# Minibinder variants against Fusobacterium thymidine kinase

Target, thymidine kinase from Fusobacterium: MGKFVFYYSVVGARKSAELILTAHRNLIAGKKVAVFQPATNTRDGGKIKSRALKEGMDATILNHDFNLYTWWLENKPNLILIDEIQFITKIQVNDLIKIIRDSKTLVFGYGLMSNFMGELFDTVSYMLPFVTKIVEIPTVCEVCGDAKATMNILVDKSQNKNSGEIIIGNHFKGVCLKCFLEHKENNK

Starting minibinder: QPMTELELMIKLLEEKKEKKKAQGNKKIEEELQEMIEIMKNYKNYEEFYEYLDKNPDKFSLLIKLLLQ

Predicted complex (target, then binder):
């Protein structure tokens, strides 16, 4: 049977860099690689035109109705890479489990473990018992700089631009547990 | 004997470098050469990856070059 590996980190660009590097390593070794990413919201705030990995490789958009097992029967890749795996459906996780049961296909999912409240994403909570390996992509806490980041916090950004205009925006930071707990306490 | 993963990656970047040289893109050609020279200092991919892990700017550079 194949393997289902979950690569996780806190918020940051390095997960995508690791995915891109792994894809290229396998392509140059003559392996067939498929890259998927979940659809982003397009109805009310924007357009989904994901081209995150377009240069040098193809990426397939996963809508919630996309059947990964049916796709796999027709394509038979050596490696499946899934970006933002915390956003796929439980049905799609089941598809991946069937793929690794029925073949030697490798499945690498890249994503976040928990949300900014410190709760597992629903898909992650469902998926974790079935993965064959869990791998941390480490980074340093963005608040203290002294410890490994393991949690995410939501930081409200207020920018005072000229004449007291305040622009409020959301920003996420990867932080250690201590800084997470302090942030949670200070934002009661 | 088959090429190692690191040797294959160097070959890929050398091919990209020759293409950029033919196109006259001197900045990208020089960045490719810089990365190739770094990679040649390592015995295998795992040791090169440890260097990338310790040098985030070079990791970003490699990803930029792979996407060329």
């Amino acid at each position: 049977m194949g393997k289902f590996v979950f690569y996780y980190s806190v918020v940051g660009a390095r997960k995508s860099a690791e995915l891109i590097l792994t894809a290229h390593r396998n392509l140059i070794a003559g392996k067939k690689v498929a890259v998927f990413q979940p659809a982003t919201n397009t109805r009310d705030g924007g357009k989904i035109k994901s081209r995150a990995l377009k240069e040098g490789m193809d990426a397939t958009i996963l809508n919630h109705d996309f059947n990964l097992y049916t796709w796999w029967l027709e394509n038979k890749p050596n490696l499946i890479l899934i970006d933002e795996i915390q956003f796929i459906t439980k049905i799609q996780v089941n598809d991946l489990i069937k793929i690794i049961r029925d073949s030697k296909t490798l499945v690498f999912g890249y994503g976040l473990m928990s949300n900014f409240m410190g709760e597992l994403f629903d898909t992650v909570s469902y998926m974790l018992p079935f993965v064959t390996k869990i791998v941390e992509i480490p980074t340093v806490c963005e608040v203290c700089g002294d410890a490994k980041a393991t949690m995410n916090i939501l930081v409200d950004k207020s920018q005072n631009k000229n004449s007291g205009e305040i622009i409020i925006g959301n920003h996420f930071k990867g932080v250690c547990l201590k800084c997470f707990l302090e942030h949670k306490e200070n934002n009661k | 004997q088959p090429m190692t993963e690191l040797e294959l990656m160097i070959k890929l970047l050398e091919e990209k470098k020759e293409k950029k040289k033919a196109q006259g893109n001197k900045k990208i050609e020089e960045e490719l050469q810089e990365m190739i020279e770094i990679m040649k200092n390592y015995k295998n991919y795992e040791e090169f990856y440890e260097y990338l892990d310790k040098n985030p700017d070079k990791f970003s550079l490699l990803i930029k070059l792979l996407l060329q």

All structures and binding outcomes here were computed, not measured.

## Around the target's Arg14 and Ile20

Changing the binder's aspartate 53 to isoleucine improved the modelled interface, and this variant became the running best. Asp53, in helix 3, had formed a salt bridge with the target's Arg14. Ile53 only grazed that arginine, and the binder's Tyr49 lost its hydrogen bond to it. These losses do not explain the gain, though removing a negative charge near the target's Glu18 may have helped.

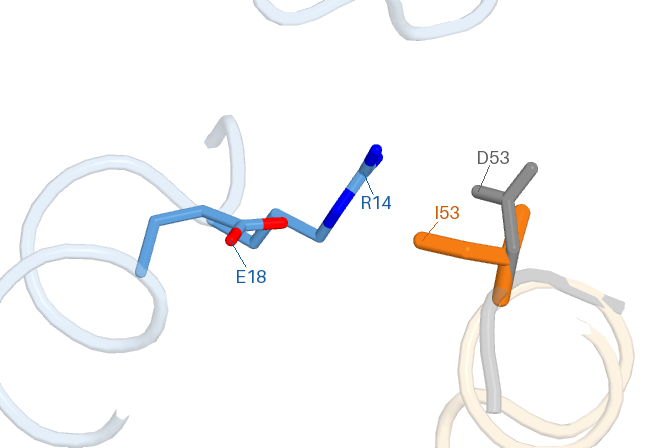
Aspartate 53 (gray) to isoleucine (orange), with the target's Arg14 and Glu18 in blue. The close-ups each come from a single predicted structure, whose polar contacts are dashed; the text follows the consensus of the predictions, so the two can differ.

With leucine 67 to arginine, in binder helix 4, the modelled interface deteriorated, and leucine was kept. Leu67 had rested against the target's Ile20 and Glu55, whereas Arg67 lay against the target's Leu53. The binder's Ile63 also lost contact with the target's Leu21. A long, positive side chain may have been a poor match for the nearby target residues Lys49 and Arg51.

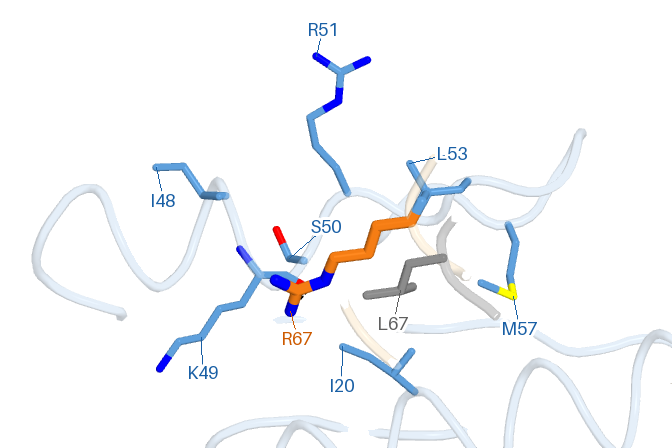
Leucine 67 to arginine, with target residues including Ile20, Lys49, Arg51 and Leu53.

## Along the target helix from Glu18 to Ile28

Tyrosine 45 to phenylalanine, in binder helix 3, improved the modelled interface and was carried forward. Phe45 kept the tyrosine's contact with the target's Arg25 and added Leu21, while the binder's Met9 also reached Arg25. Without its hydroxyl, the ring probably settled more easily against the nonpolar leucine.

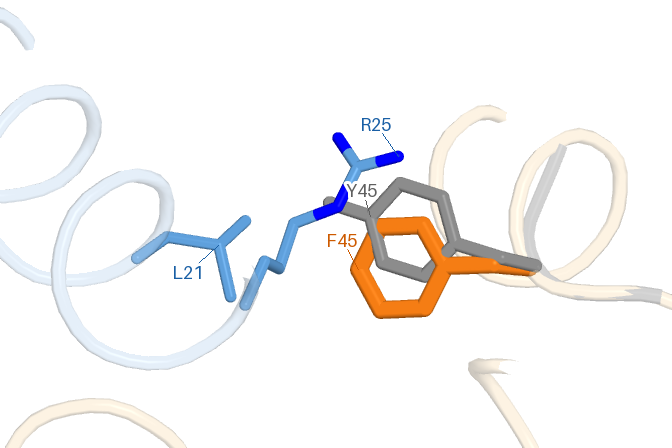
Tyrosine 45 to phenylalanine, beside the target's Leu21 and Arg25.

In binder helix 1, the substitution of leucine 12 to histidine improved the modelled interface and joined the running best. Both side chains leaned on the target's Ile28, and the binder's Leu8 lost its contact with that residue. The contacts offered no clear reason for the gain.

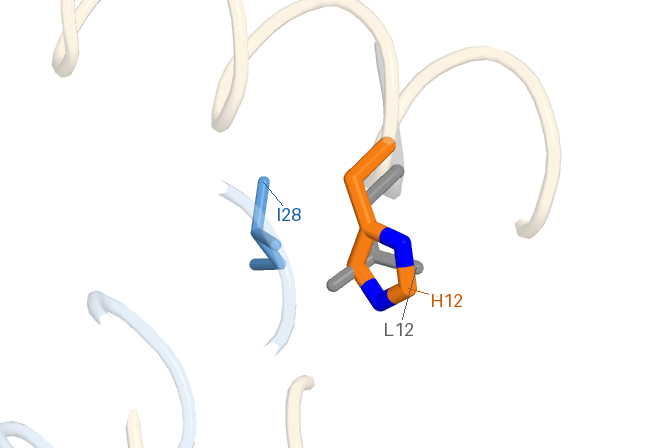
Leucine 12 to histidine, next to the target's Ile28.

Tyrosine 49 to histidine, in binder helix 3, left the modelled interface about level and was not adopted. His49 preserved the hydrogen bond to the target's Glu18 but gave up the tyrosine's packing against Glu18 and Leu21. This suggested that the larger ring's packing was dispensable, at least while the polar contact remained.

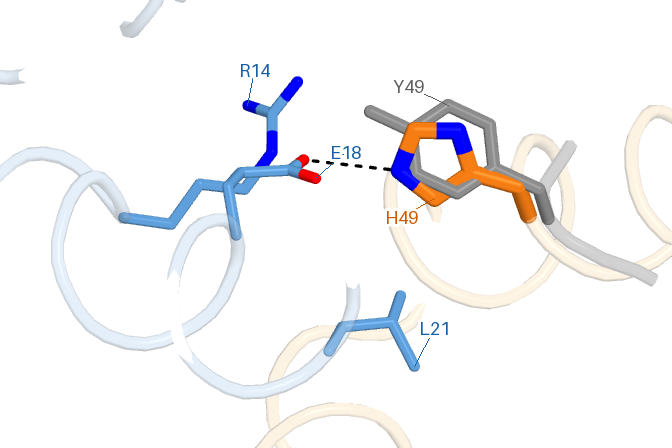
Tyrosine 49 to histidine, with the target's Arg14, Glu18 and Leu21.

The next variant changed leucine 66 to phenylalanine in binder helix 4, and the modelled interface deteriorated sharply. Leu66 had sat against the target's His24. Phe66 touched the target's Ile20, His24 and Leu27, but with the binder docked differently. The rigid ring may have been too bulky for the original arrangement, and leucine stayed.

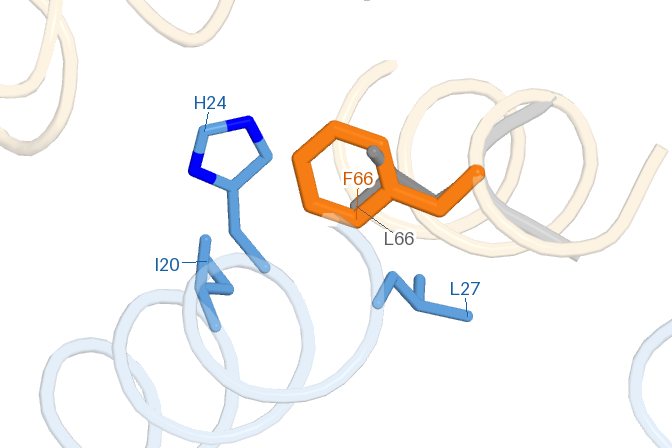
Leucine 66 to phenylalanine near the target's Ile20, His24 and Leu27, with the old binder overlaid on the new pose.

Taking the binder's phenylalanine 45 to isoleucine caused a large deterioration in the modelled interface, so Phe45 remained. Ile45 still met the target's Arg25 but no longer reached Leu21. Hydrophobicity alone seemed insufficient: a flat aromatic ring could span both target residues, where the shorter, branched chain did not.

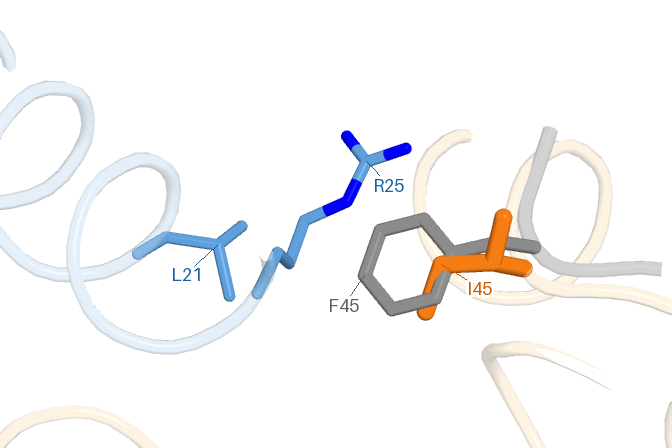
Phenylalanine 45 to isoleucine, beside the target's Leu21 and Arg25.

## Binder helix 4 and the surface around the target's Ile20

After a change of leucine 66 to histidine, the modelled interface deteriorated severely, and the variant was dropped. The binder could not be placed reliably, so nothing could be said about what replaced leucine's contact with the target's His24. A polar ring was presumably a poor substitute for aliphatic packing there.

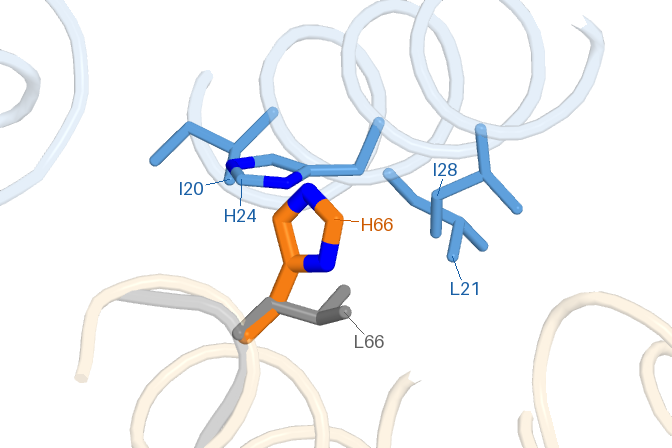
Leucine 66 to histidine, superimposed on the earlier design's pose, with the target's Ile20, Leu21, His24 and Ile28.

Phenylalanine 59 to valine, in binder helix 4, made the modelled interface much worse and was discarded. Phe59 had covered the target's Ala17, Glu18 and Leu21. Val59 merely brushed the target's Ile20, and the binder took up another pose. The large ring had probably anchored the helix across a patch too broad for valine.

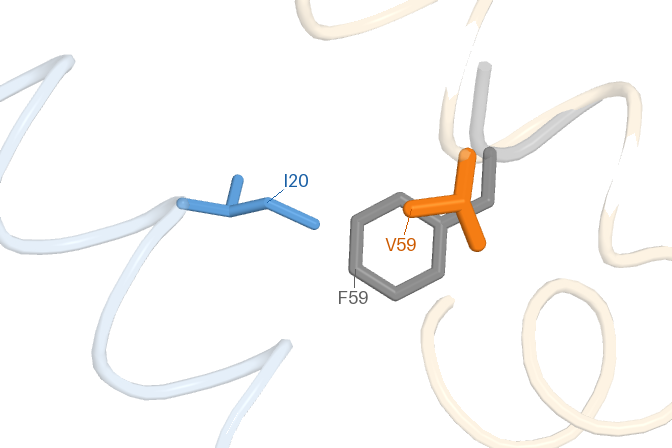
Phenylalanine 59 to valine near the target's Ile20, with the old binder overlaid on the new pose.

Changing the binder's leucine 67 to threonine made little difference to the modelled interface, and the running best stood. Leu67 had contacted the target's Ile20 and Gly56 in that design, while Thr67 touched Glu55 in the target's loop. Packing against Ile20 thus appeared optional, making its loss an unlikely sole cause of the earlier arginine result.

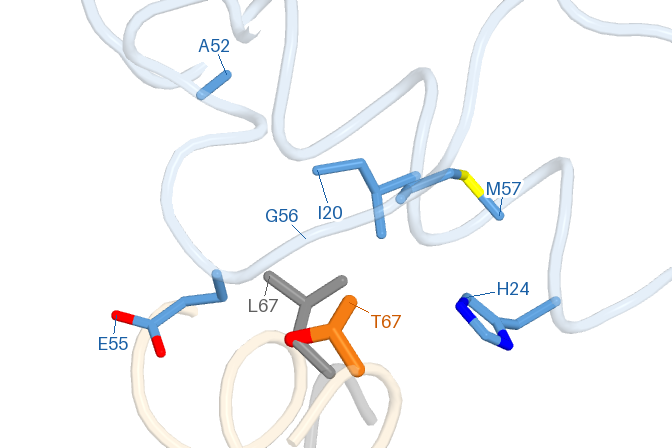
Leucine 67 to threonine, with target residues including Ile20, Glu55 and Gly56.

## Binder helix 1 and the target's Arg25

When the binder went from methionine 9 to phenylalanine, the modelled interface deteriorated greatly, so methionine was retained. Met9 had lain against the target's Arg25 and Ile28, but Phe9 met Ile20 and His24 in a shifted pose. The binder's Phe59 and Ile63 also lost their respective contacts with the target's Glu18 and Leu21. A flexible chain apparently fitted where a stiff ring displaced the binder.

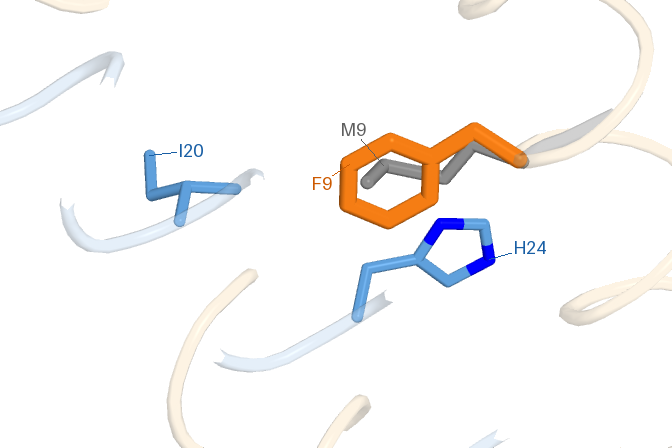
Methionine 9 to phenylalanine near the target's Ile20 and His24, with the old binder overlaid on the new pose.

Glutamate 5 to tryptophan brought a steep deterioration in the modelled interface and was set aside. The binder's Glu5 had both packed against the target's Arg25 and formed a salt bridge with it. Trp5 touched the target's Arg25, Asn26 and Ala29 but had no charge to pair. Elsewhere, the binder's Leu67 gained the target's Met57, and the binder's Met9 lost the target's Ile28. The added packing seemingly could not make up for these losses.

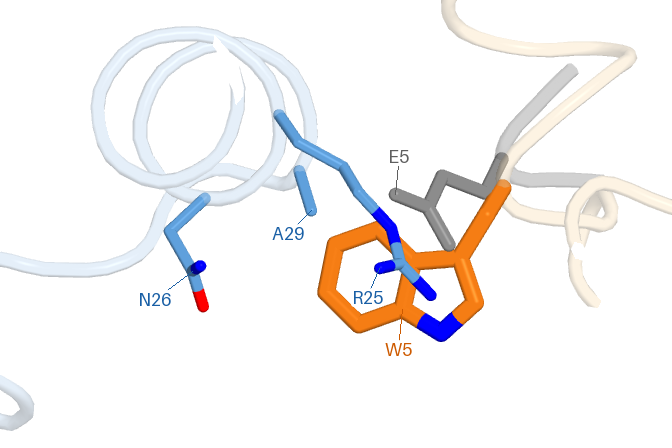
Glutamate 5 to tryptophan, with the target's Arg25, Asn26 and Ala29.

## Beside the target's His24 and Glu18

In the variant with leucine 66 to serine, the modelled interface deteriorated heavily, and the substitution was rejected. No dependable placement of the binder emerged. Small, polar serine probably offered too little surface to replace leucine against the target's His24.

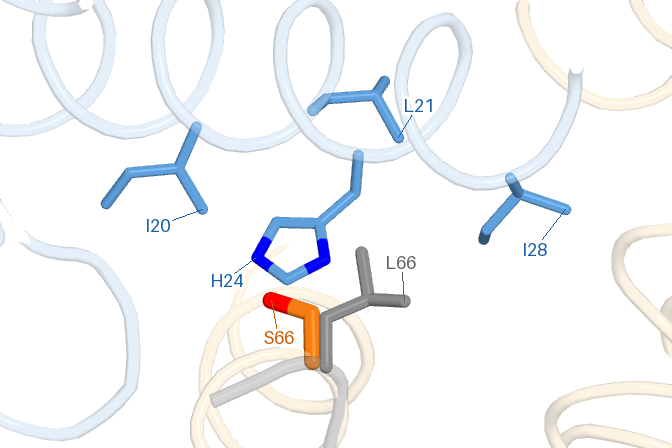
Leucine 66 to serine, superimposed on the earlier design's pose, with the target's Ile20, Leu21, His24 and Ile28.

Leucine 66 to threonine left the modelled interface far poorer, with the binder's position again uncertain. Threonine has a methyl group that serine lacks, but it is still short and polar. Leucine was kept, its reach and nonpolar shape apparently suiting the target's His24 better than any replacement tried.

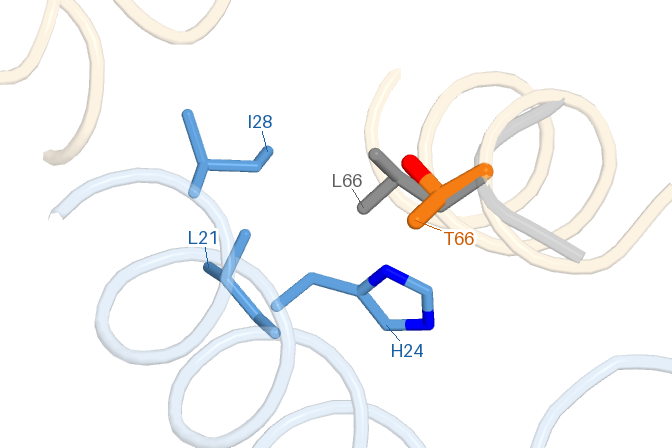
Leucine 66 to threonine, superimposed on the earlier design's pose, with the target's Leu21, His24 and Ile28.

With the binder's leucine 67 changed to glutamate, the modelled interface held roughly steady, and leucine stayed. Glu67 kept the contact with the target's Ile20, exchanged Gly56 for Lys54 and hydrogen-bonded to His24. The binder's Tyr49 also regained its hydrogen bond to the target's Arg14. The new bonds may only have offset the cost of taking polar groups out of water.

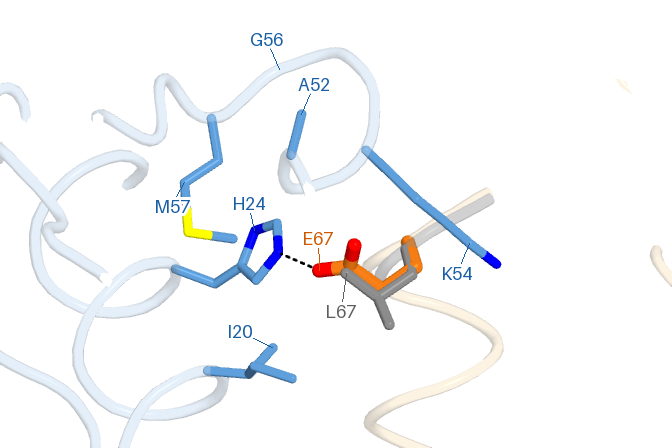
Leucine 67 to glutamate, with target residues including Ile20, His24, Lys54 and Gly56.

Isoleucine 53 to glutamine, in binder helix 3, neither clearly improved nor worsened the modelled interface and was not carried forward. In the running best, Ile53 rested against the target's Arg14, whereas Gln53 hydrogen-bonded to the target's Glu18. Since these dissimilar neutral residues fared alike, the earlier gain at this position plausibly came from removing aspartate's charge.

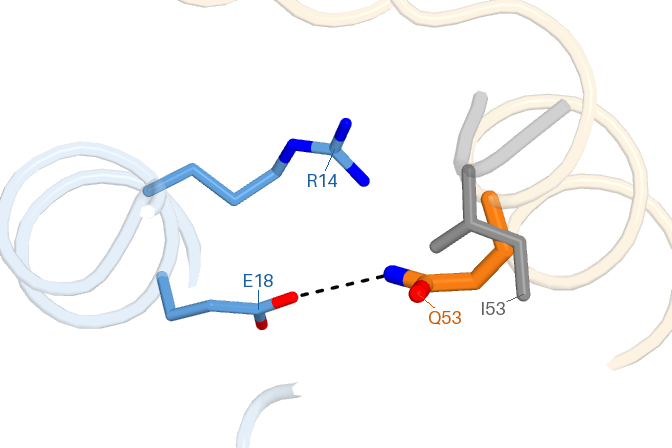
Isoleucine 53 to glutamine, with the target's Arg14 and Glu18.

## The whole interface

The best design overall combined aspartate 53 to isoleucine, tyrosine 45 to phenylalanine and leucine 12 to histidine. Its modelled interface was greatly improved over the start and was predicted with confidence.

Final minibinder: QPMTELELMIKHLEEKKEKKKAQGNKKIEEELQEMIEIMKNYKNFEEFYEYLIKNPDKFSLLIKLLLQ

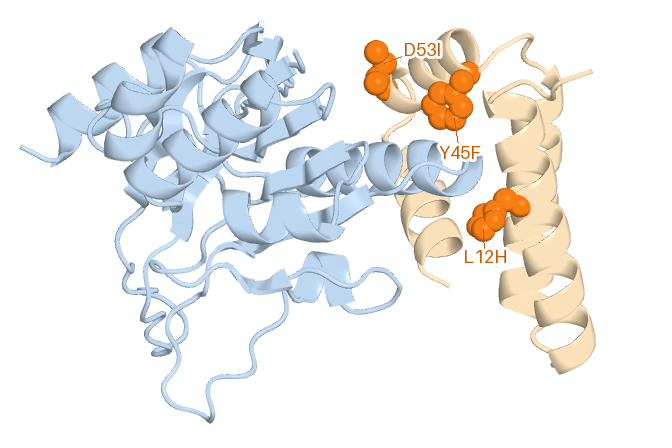
The final complex, with the target in pale blue, the binder in pale orange and the side chains that differ from the start as orange spheres.

The predictions favored a binder that covered the target's helical surface from Arg14 to Ile28 with closely fitting, mostly nonpolar side chains. They preferred phenylalanine at binder positions 45 and 59, both against the target's Leu21, and leucine at 66 against the target's His24. In binder helix 1, they favored flexible Met9 across the target's Arg25 and Ile28, acidic Glu5 paired with that arginine, and histidine over leucine at 12. The binder's Ile63 contacted the target's Ala17, Ile20 and Leu21 but was never varied.

Other binder positions allowed more choice. Position 49 accepted tyrosine or histidine as a hydrogen-bond partner for the target's Glu18, 53 accepted neutral isoleucine or glutamine, and 67 tolerated leucine, threonine or glutamate. The predictions disfavored aspartate at 53, arginine at 67, short branched residues at 45 and 59, bulky rings at 5 and 9, and aromatic or small polar residues at 66.